# Mutating a minibinder against a CENP-V/GFA domain-containing protein

The binder covers a stretch of β-strands and adjoining loops on its target, a CENP-V/GFA domain-containing protein. Leucine, isoleucine and proline side chains lie there among charged arginines and glutamates. The 81-residue minibinder meets this mixed surface with its N-terminal loop, two helices and the loop between them.

Target sequence: MTESLTPHLTRCHCGAVQARVLLPNAISAQRCNCSMCNSVGFVHVIVPAHRFELIQGEQDLTTYTFNTGVAKHTFCKHCGVKPFYTPRSNPDGFSVNLHCLTIQPAQVTIEDFDGQNWEANAGALKHLSE

Starting binder: GYNRNMAGANVPVAAWIAYLRAVYDDLPPEQALRVVLHDLTAYPRIQPDASRADRRAFRREARRLIRLLRRRVREQRRRQQ

In silico complex, binder last:
């Protein structure tokens, strides 16, 4: 069943980094309890790569990696906001910060995701970037 | 790569127009201008199956907003001088 999509914009605070994402009207977002996600206030909207397009600011991103280095945490180097990144759970897709969307999807369900028990729980997210 | 082929997504032209208008209303004019300019050129790639009427409607609105945004950018720059 193919749902109709609408365009949304994720952006950093200063506007140097802007990306369009196509989302259905009803989305499931994940609040992860890991230290990184808590520190930055990130609520995940995971999307396949073909629904994501960077409009501006590739040279304005700074990248942070740790542990396995699979996740590529990308921030605006000017204002520090993290509008999206490459998550460990879905390295072929993107995770978009719900709080950075200019227009919220009409229907958002935020679910808690236990990222402290990553290996047990990450498989449930795989379908979101397919 | 941050730019992928988005072909096959069904996005009604009305949704695109509402999005462009929200960008115009909500963002500082220089940032909004960059978004609308990008989307003017990207729309045929993203919506390859769009009707001629839809393409015309999208282009008309995007160009209208670009003209308004260019004026706002000039006014903003003048006030900063």

Nothing here is measured in an experiment: both the structures and the effects on binding are a model's predictions. Each mutant is made from the best design so far and compared with it.

## V11M

V11M is predicted to destabilize the complex. In the binder's N-terminal loop, Val11 rests against target Leu5, Pro7 and Leu22. Methionine keeps both leucines but trades Pro7 for Thr6. The loop's backbone hydrogen bonds also change: binder Asn10 loses its bond to target Leu5, while binder Ala7 gains one to target His50. The longer side chain may disturb a fit that suits compact valine, which stays.

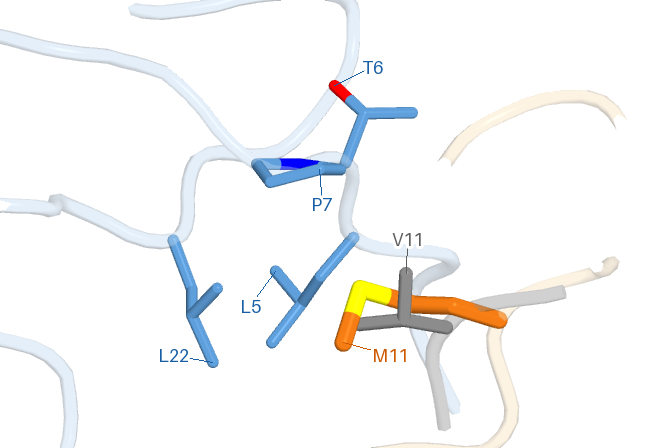
V11M beside target Leu5, Thr6, Pro7 and Leu22, with the old side chain in gray, the new one in orange and the target residues in blue. Here and below, any dashes link polar atoms that lie close in one sampled model; the text goes by what most predictions agree on, which may be fewer bonds.

## L27I and R45Y

Together, L27I and R45Y are predicted to be harmless. Between the binder's helices, Ile27 keeps leucine's contacts with target Arg11 and Thr102 but loses Leu9. On helix 2, Tyr45 gives up arginine's salt bridge to target Glu53 and finds no steady partner. That bridge seems dispensable, perhaps because water competes well for surface charges. With nothing gained, neither mutation is kept.

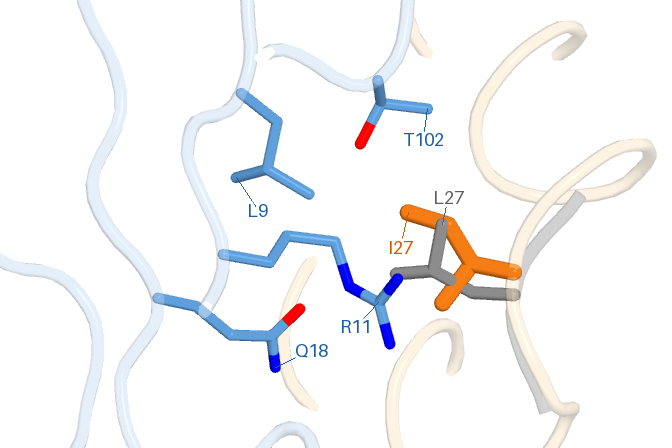
L27I with target Leu9, Arg11, Gln18 and Thr102.

## Y19F

Predicted affinity hardly moves with Y19F. Tyr19, on binder helix 1, lies against target Pro7, His8 and Arg20. Without its hydroxyl, the ring keeps the first two and meets Leu9 and Ile103 in place of Arg20. The hydroxyl appears to matter little, and tyrosine remains.

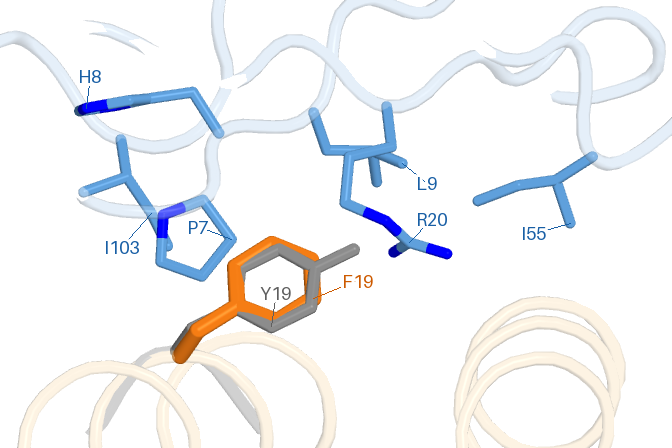
Y19F among target Pro7, His8, Leu9, Arg20, Ile55 and Ile103.

## A15I

A15I is predicted to be neutral. Alanine and isoleucine both touch target Thr6 from helix 1, so the added bulk finds no new partner. Nearby, binder Asn10 loses its backbone bond to target Leu5 without evident cost, which suggests that this loss alone does not explain V11M. The binder keeps Ala15.

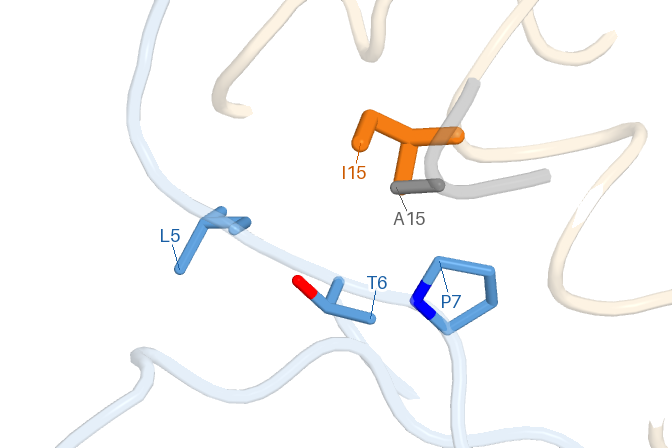
A15I next to target Leu5, Thr6 and Pro7.

## D39Q

With D39Q, the predicted stability of the complex is about the same. Asp39, on binder helix 2, forms a salt bridge with target Arg20, whereas neutral glutamine only grazes Arg20 and Ile55. New contacts, from binder Asn10 to target Ser4 and from binder Trp16 to target Leu22, may compensate, or the original bridge may be worth little. Glutamine is not adopted.

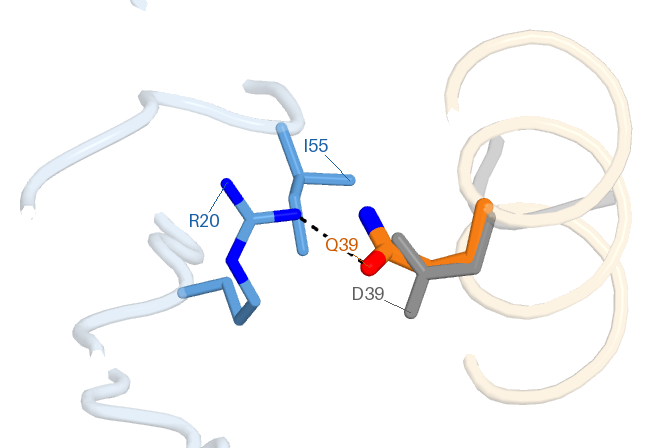
D39Q with target Arg20 and Ile55.

## A15Q and R45S

Combining A15Q with R45S is predicted to be harmful. Binder Gln15 touches target Thr6 as alanine does, while binder Ser45 loses the salt bridge to target Glu53. Since the mutant containing R45Y tolerates that loss, the contacts offer no clear explanation, and neither mutation can be singled out. Both are dropped.

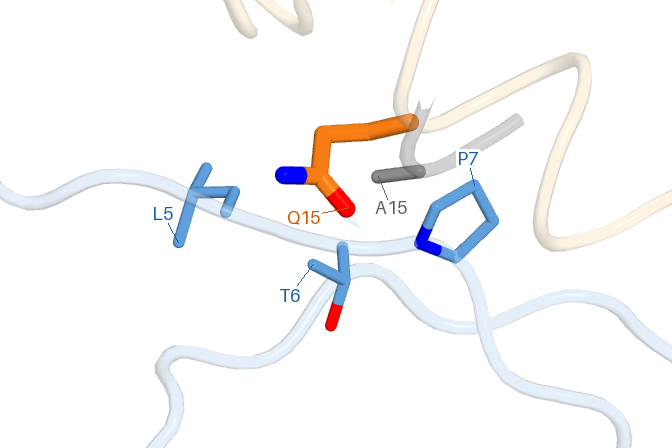
A15Q beside target Leu5, Thr6 and Pro7.

## H38Y

Predicted affinity increases with H38Y. On binder helix 2, His38 hydrogen-bonds to target Glu53 and leans on Ile55. Tyrosine preserves both interactions and also packs against Glu53, so the larger ring plausibly helps by covering more of this strand. This mutant becomes the best design so far.

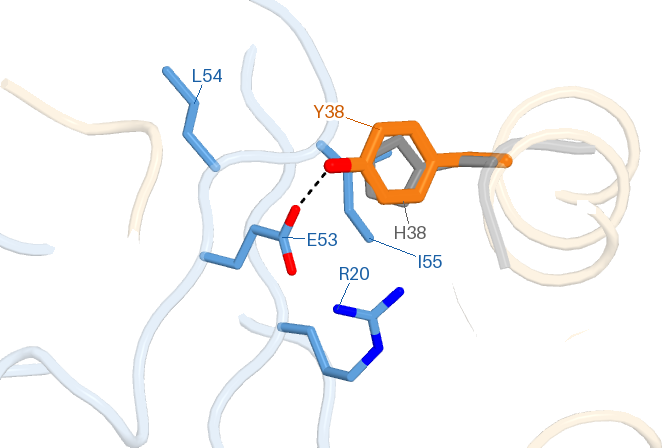
H38Y with target Arg20, Glu53, Leu54 and Ile55.

## D39E

D39E is predicted to stabilize the complex. Binder Glu39 retains aspartate's salt bridge to target Arg20 and, being one methylene longer, also lies against that arginine. Glutamine has similar length but brings no gain in the starting design, so reach and negative charge probably work together. D39E is carried forward alongside H38Y.

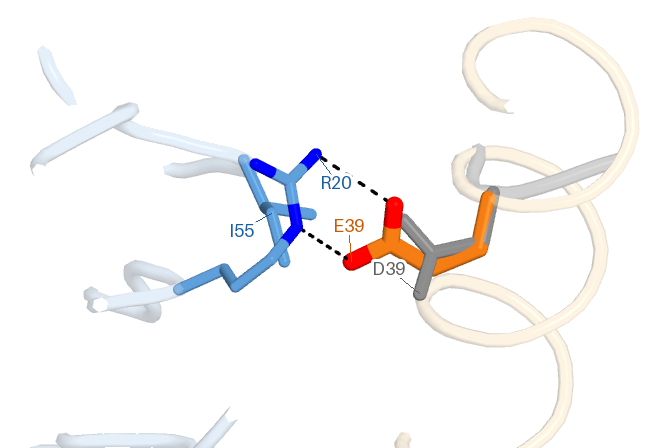
D39E next to target Arg20 and Ile55.

## Y19F and Y38D

When Y19F is paired with Y38D, predicted affinity decreases. Binder Phe19 again adds contacts with target Leu9 and Ile103. Binder Asp38 still touches target Ile55 but loses tyrosine's hydrogen bond and packing with Glu53. Because Y19F alone is neutral in the starting design, aspartate is the likelier cause, perhaps because it brings a negative charge near a glutamate and a nonpolar side chain. The pair is discarded.

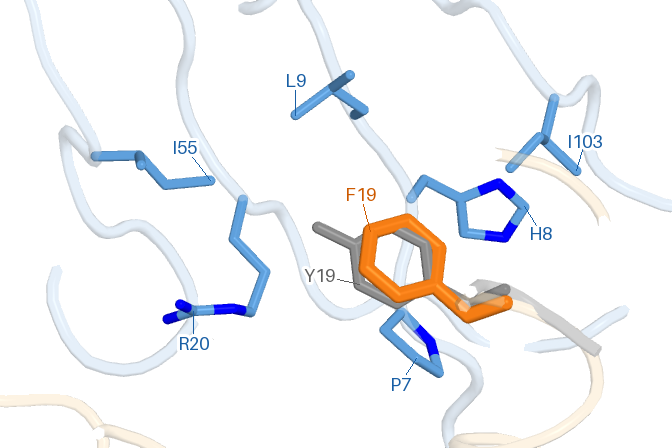
Y19F shown with target Pro7, His8, Leu9, Arg20, Ile55 and Ile103.

## Y2H and N10E

The loop mutations Y2H and N10E leave predicted affinity essentially unchanged. Binder Tyr2 sits in a largely hydrophobic patch of target Phe52, Leu54, Glu58, Leu61, Phe84 and Phe94, while histidine makes no lasting contact. Binder Met6 also loses several partners. Binder Glu10 gives up asparagine's contact with target Thr2 but keeps the backbone bond to Leu5. An extensive set of contacts can evidently contribute less than its appearance suggests. Neither mutation is retained.

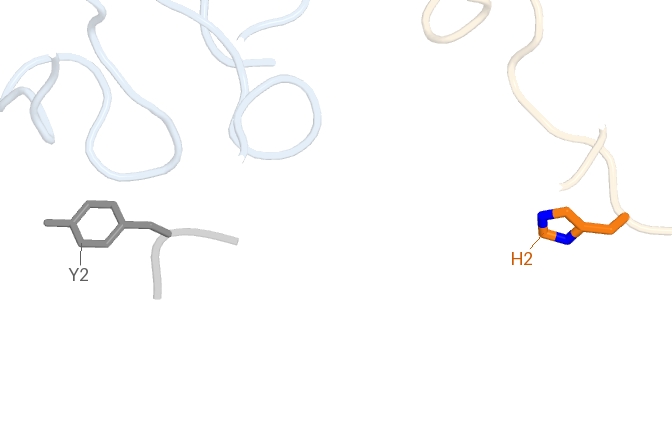
Y2H, with the old binder laid onto the new pose and no target residue close enough to draw.

## A15V and W16Q

A15V with W16Q is predicted to destabilize the complex severely. Binder Val15 keeps alanine's contact with target Thr6. Next to it on helix 1, Trp16 lies against target Pro7 and Arg20, whereas glutamine offers only a hydrogen bond to Arg20. Binder Val11 also loses hold of target Leu5 and Pro7.

Since isoleucine is tolerated at binder position 15, suspicion falls on W16Q, although it is not tested alone. A broad indole ring suits the flat faces of proline and arginine and may also support the neighboring loop. Both mutations are rejected.

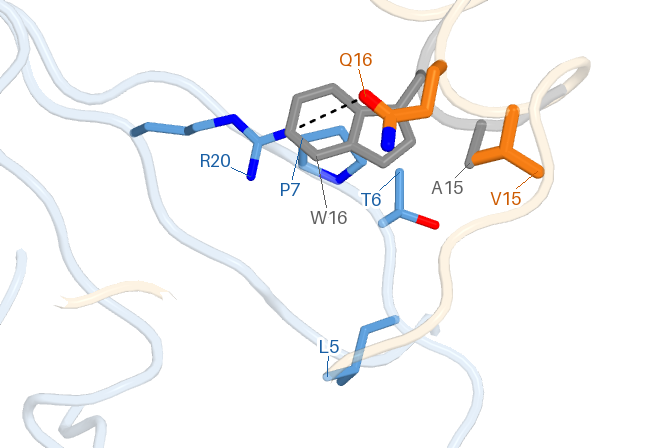
A15V and W16Q with target Leu5, Thr6, Pro7 and Arg20.

## Y19L and Q31L

Introducing Y19L and Q31L lowers predicted affinity. Binder Leu19 preserves tyrosine's contacts with target Pro7 and His8. On helix 2, Leu31 still touches target Gly15 but cannot make glutamine's hydrogen bonds to target Arg11 and the backbone of Cys14. Losing these bonds is a plausible cause, though the missing aromatic ring may matter too. The binder keeps Tyr19 and Gln31.

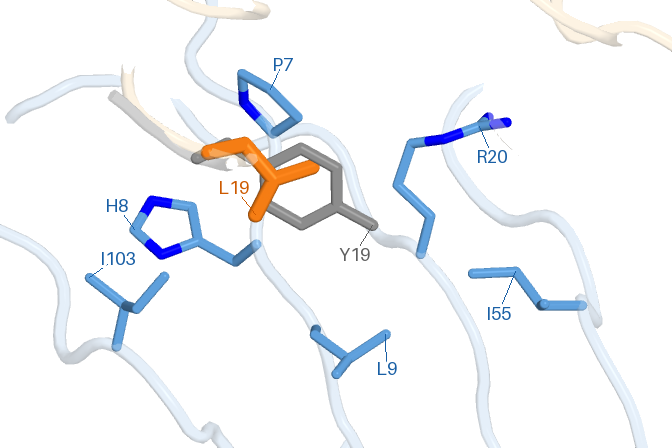
Y19L among target Pro7, His8, Leu9, Arg20, Ile55 and Ile103.

## G1I and Y2L

At the binder's N-terminus, G1I and Y2L are predicted to be harmless. Gly1 only brushes target Phe94, and Tyr2 occupies the hydrophobic patch around it, but neither replacement contacts the target steadily. Once again, vacating that patch costs little, possibly because the chain end is flexible. The best design so far is unchanged.

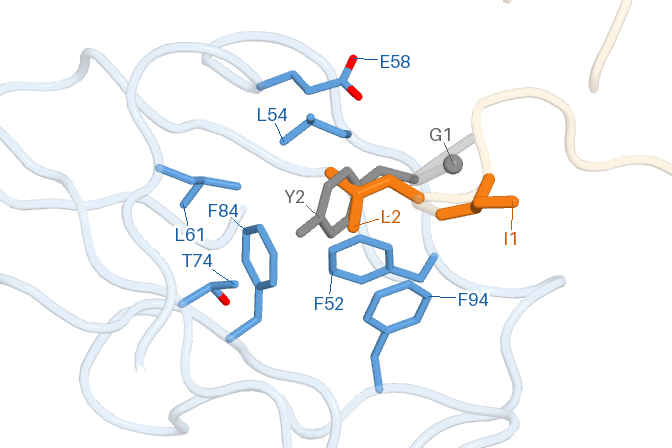
G1I and Y2L with target residues including Phe52, Leu54, Leu61, Phe84 and Phe94.

## D26N and Y38V

The combination of D26N and Y38V is predicted to be helpful. At the end of binder helix 1, Asn26 touches target Thr102 as aspartate does, but without the charge. Binder Val38 gives up tyrosine's interactions with target Glu53 and keeps Ile55. Elsewhere on helix 2, Val35 gains contact with target Ile55 and Ile46 with target Arg20, although binder Arg45 now sits near that like-charged arginine.

A small nonpolar residue may let the helix settle differently, offering an alternative to tyrosine's coverage. Removing the charge at position 26 could also contribute, so the credit belongs to the pair. Both are carried forward.

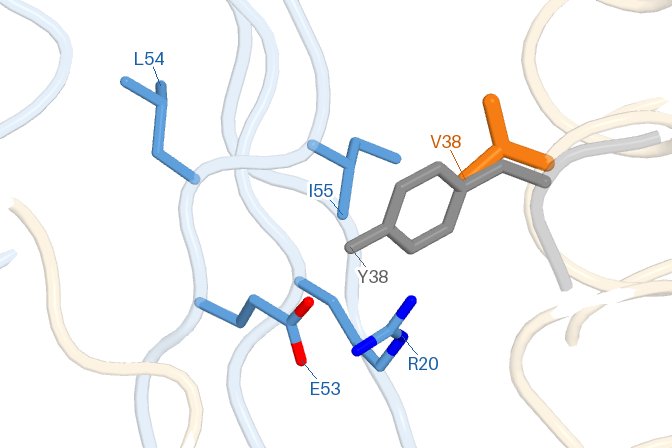
Y38V with target Arg20, Glu53, Leu54 and Ile55.

## M6F

M6F makes little difference to predicted affinity. From the binder's N-terminal loop, phenylalanine reaches the same target residues as methionine: Arg20, Leu22, Arg51, Phe52 and Glu53. The loop gains a backbone bond to target His50 and loses the one to Leu5, changes that may offset each other. Methionine stays.

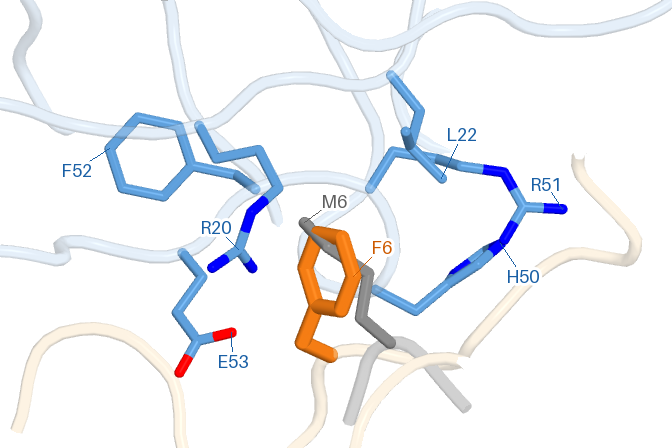
M6F among target Arg20, Leu22, His50, Arg51, Phe52 and Glu53.

## Y2H and I46L

Predicted affinity decreases with Y2H and I46L. Binder His2 again leaves the patch that tyrosine occupies. On helix 2, Ile46 packs against target Arg20, while leucine only skims Arg20 and Glu53. Other mutants tolerate losing Tyr2, so the changed branching at position 46 is the more probable cause, though it is not isolated. Neither mutation is kept.

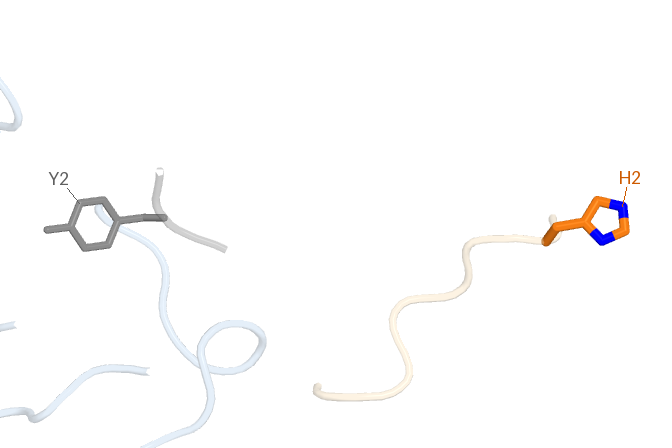
Y2H, with the old binder overlaid on the new pose and no target residue within drawing distance.

## The design with D26N, H38V and D39E

The best design overall differs from the start by D26N, H38V and D39E. Its predicted affinity is much higher, and its interface is modelled with confidence.

Final binder: GYNRNMAGANVPVAAWIAYLRAVYDNLPPEQALRVVLVELTAYPRIQPDASRADRRAFRREARRLIRLLRRRVREQRRRQQ

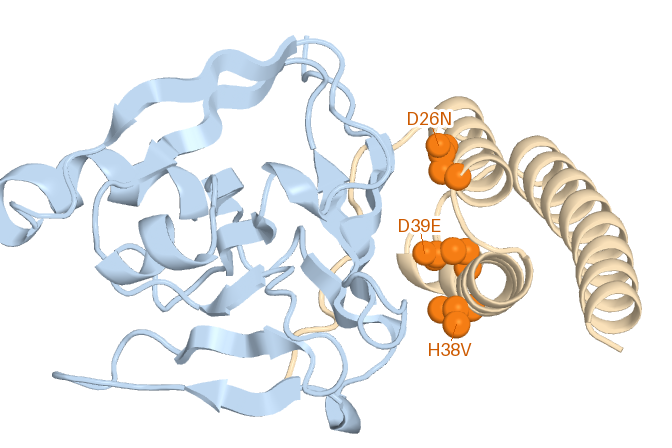
The whole final complex, with the target in pale blue, the binder in pale orange and the side chains from D26N, H38V and D39E as orange spheres.

## What this target wants from a binder

The predictions favor a binder that surrounds target Arg20. Glutamate at binder position 39 supplies charge and reach, while paired mutations suggest keeping a broad aromatic ring at 16 and isoleucine at 46. Over target Ile55, they favor an uncharged residue at binder position 38: tyrosine improves on histidine, and valine together with Asn26 does better still. They also favor compact valine at 11 and, less certainly, an aromatic ring at 19 with a hydrogen-bonding glutamine at 31.

The binder's first two positions appear permissive, and position 6 accepts methionine or phenylalanine. Methionine at 11 is predicted to be harmful, as is A15Q combined with R45S. Judging from double mutants, the other changes to avoid are aspartate at 38, near target Glu53, and above all replacing binder Trp16 with a smaller polar residue such as glutamine.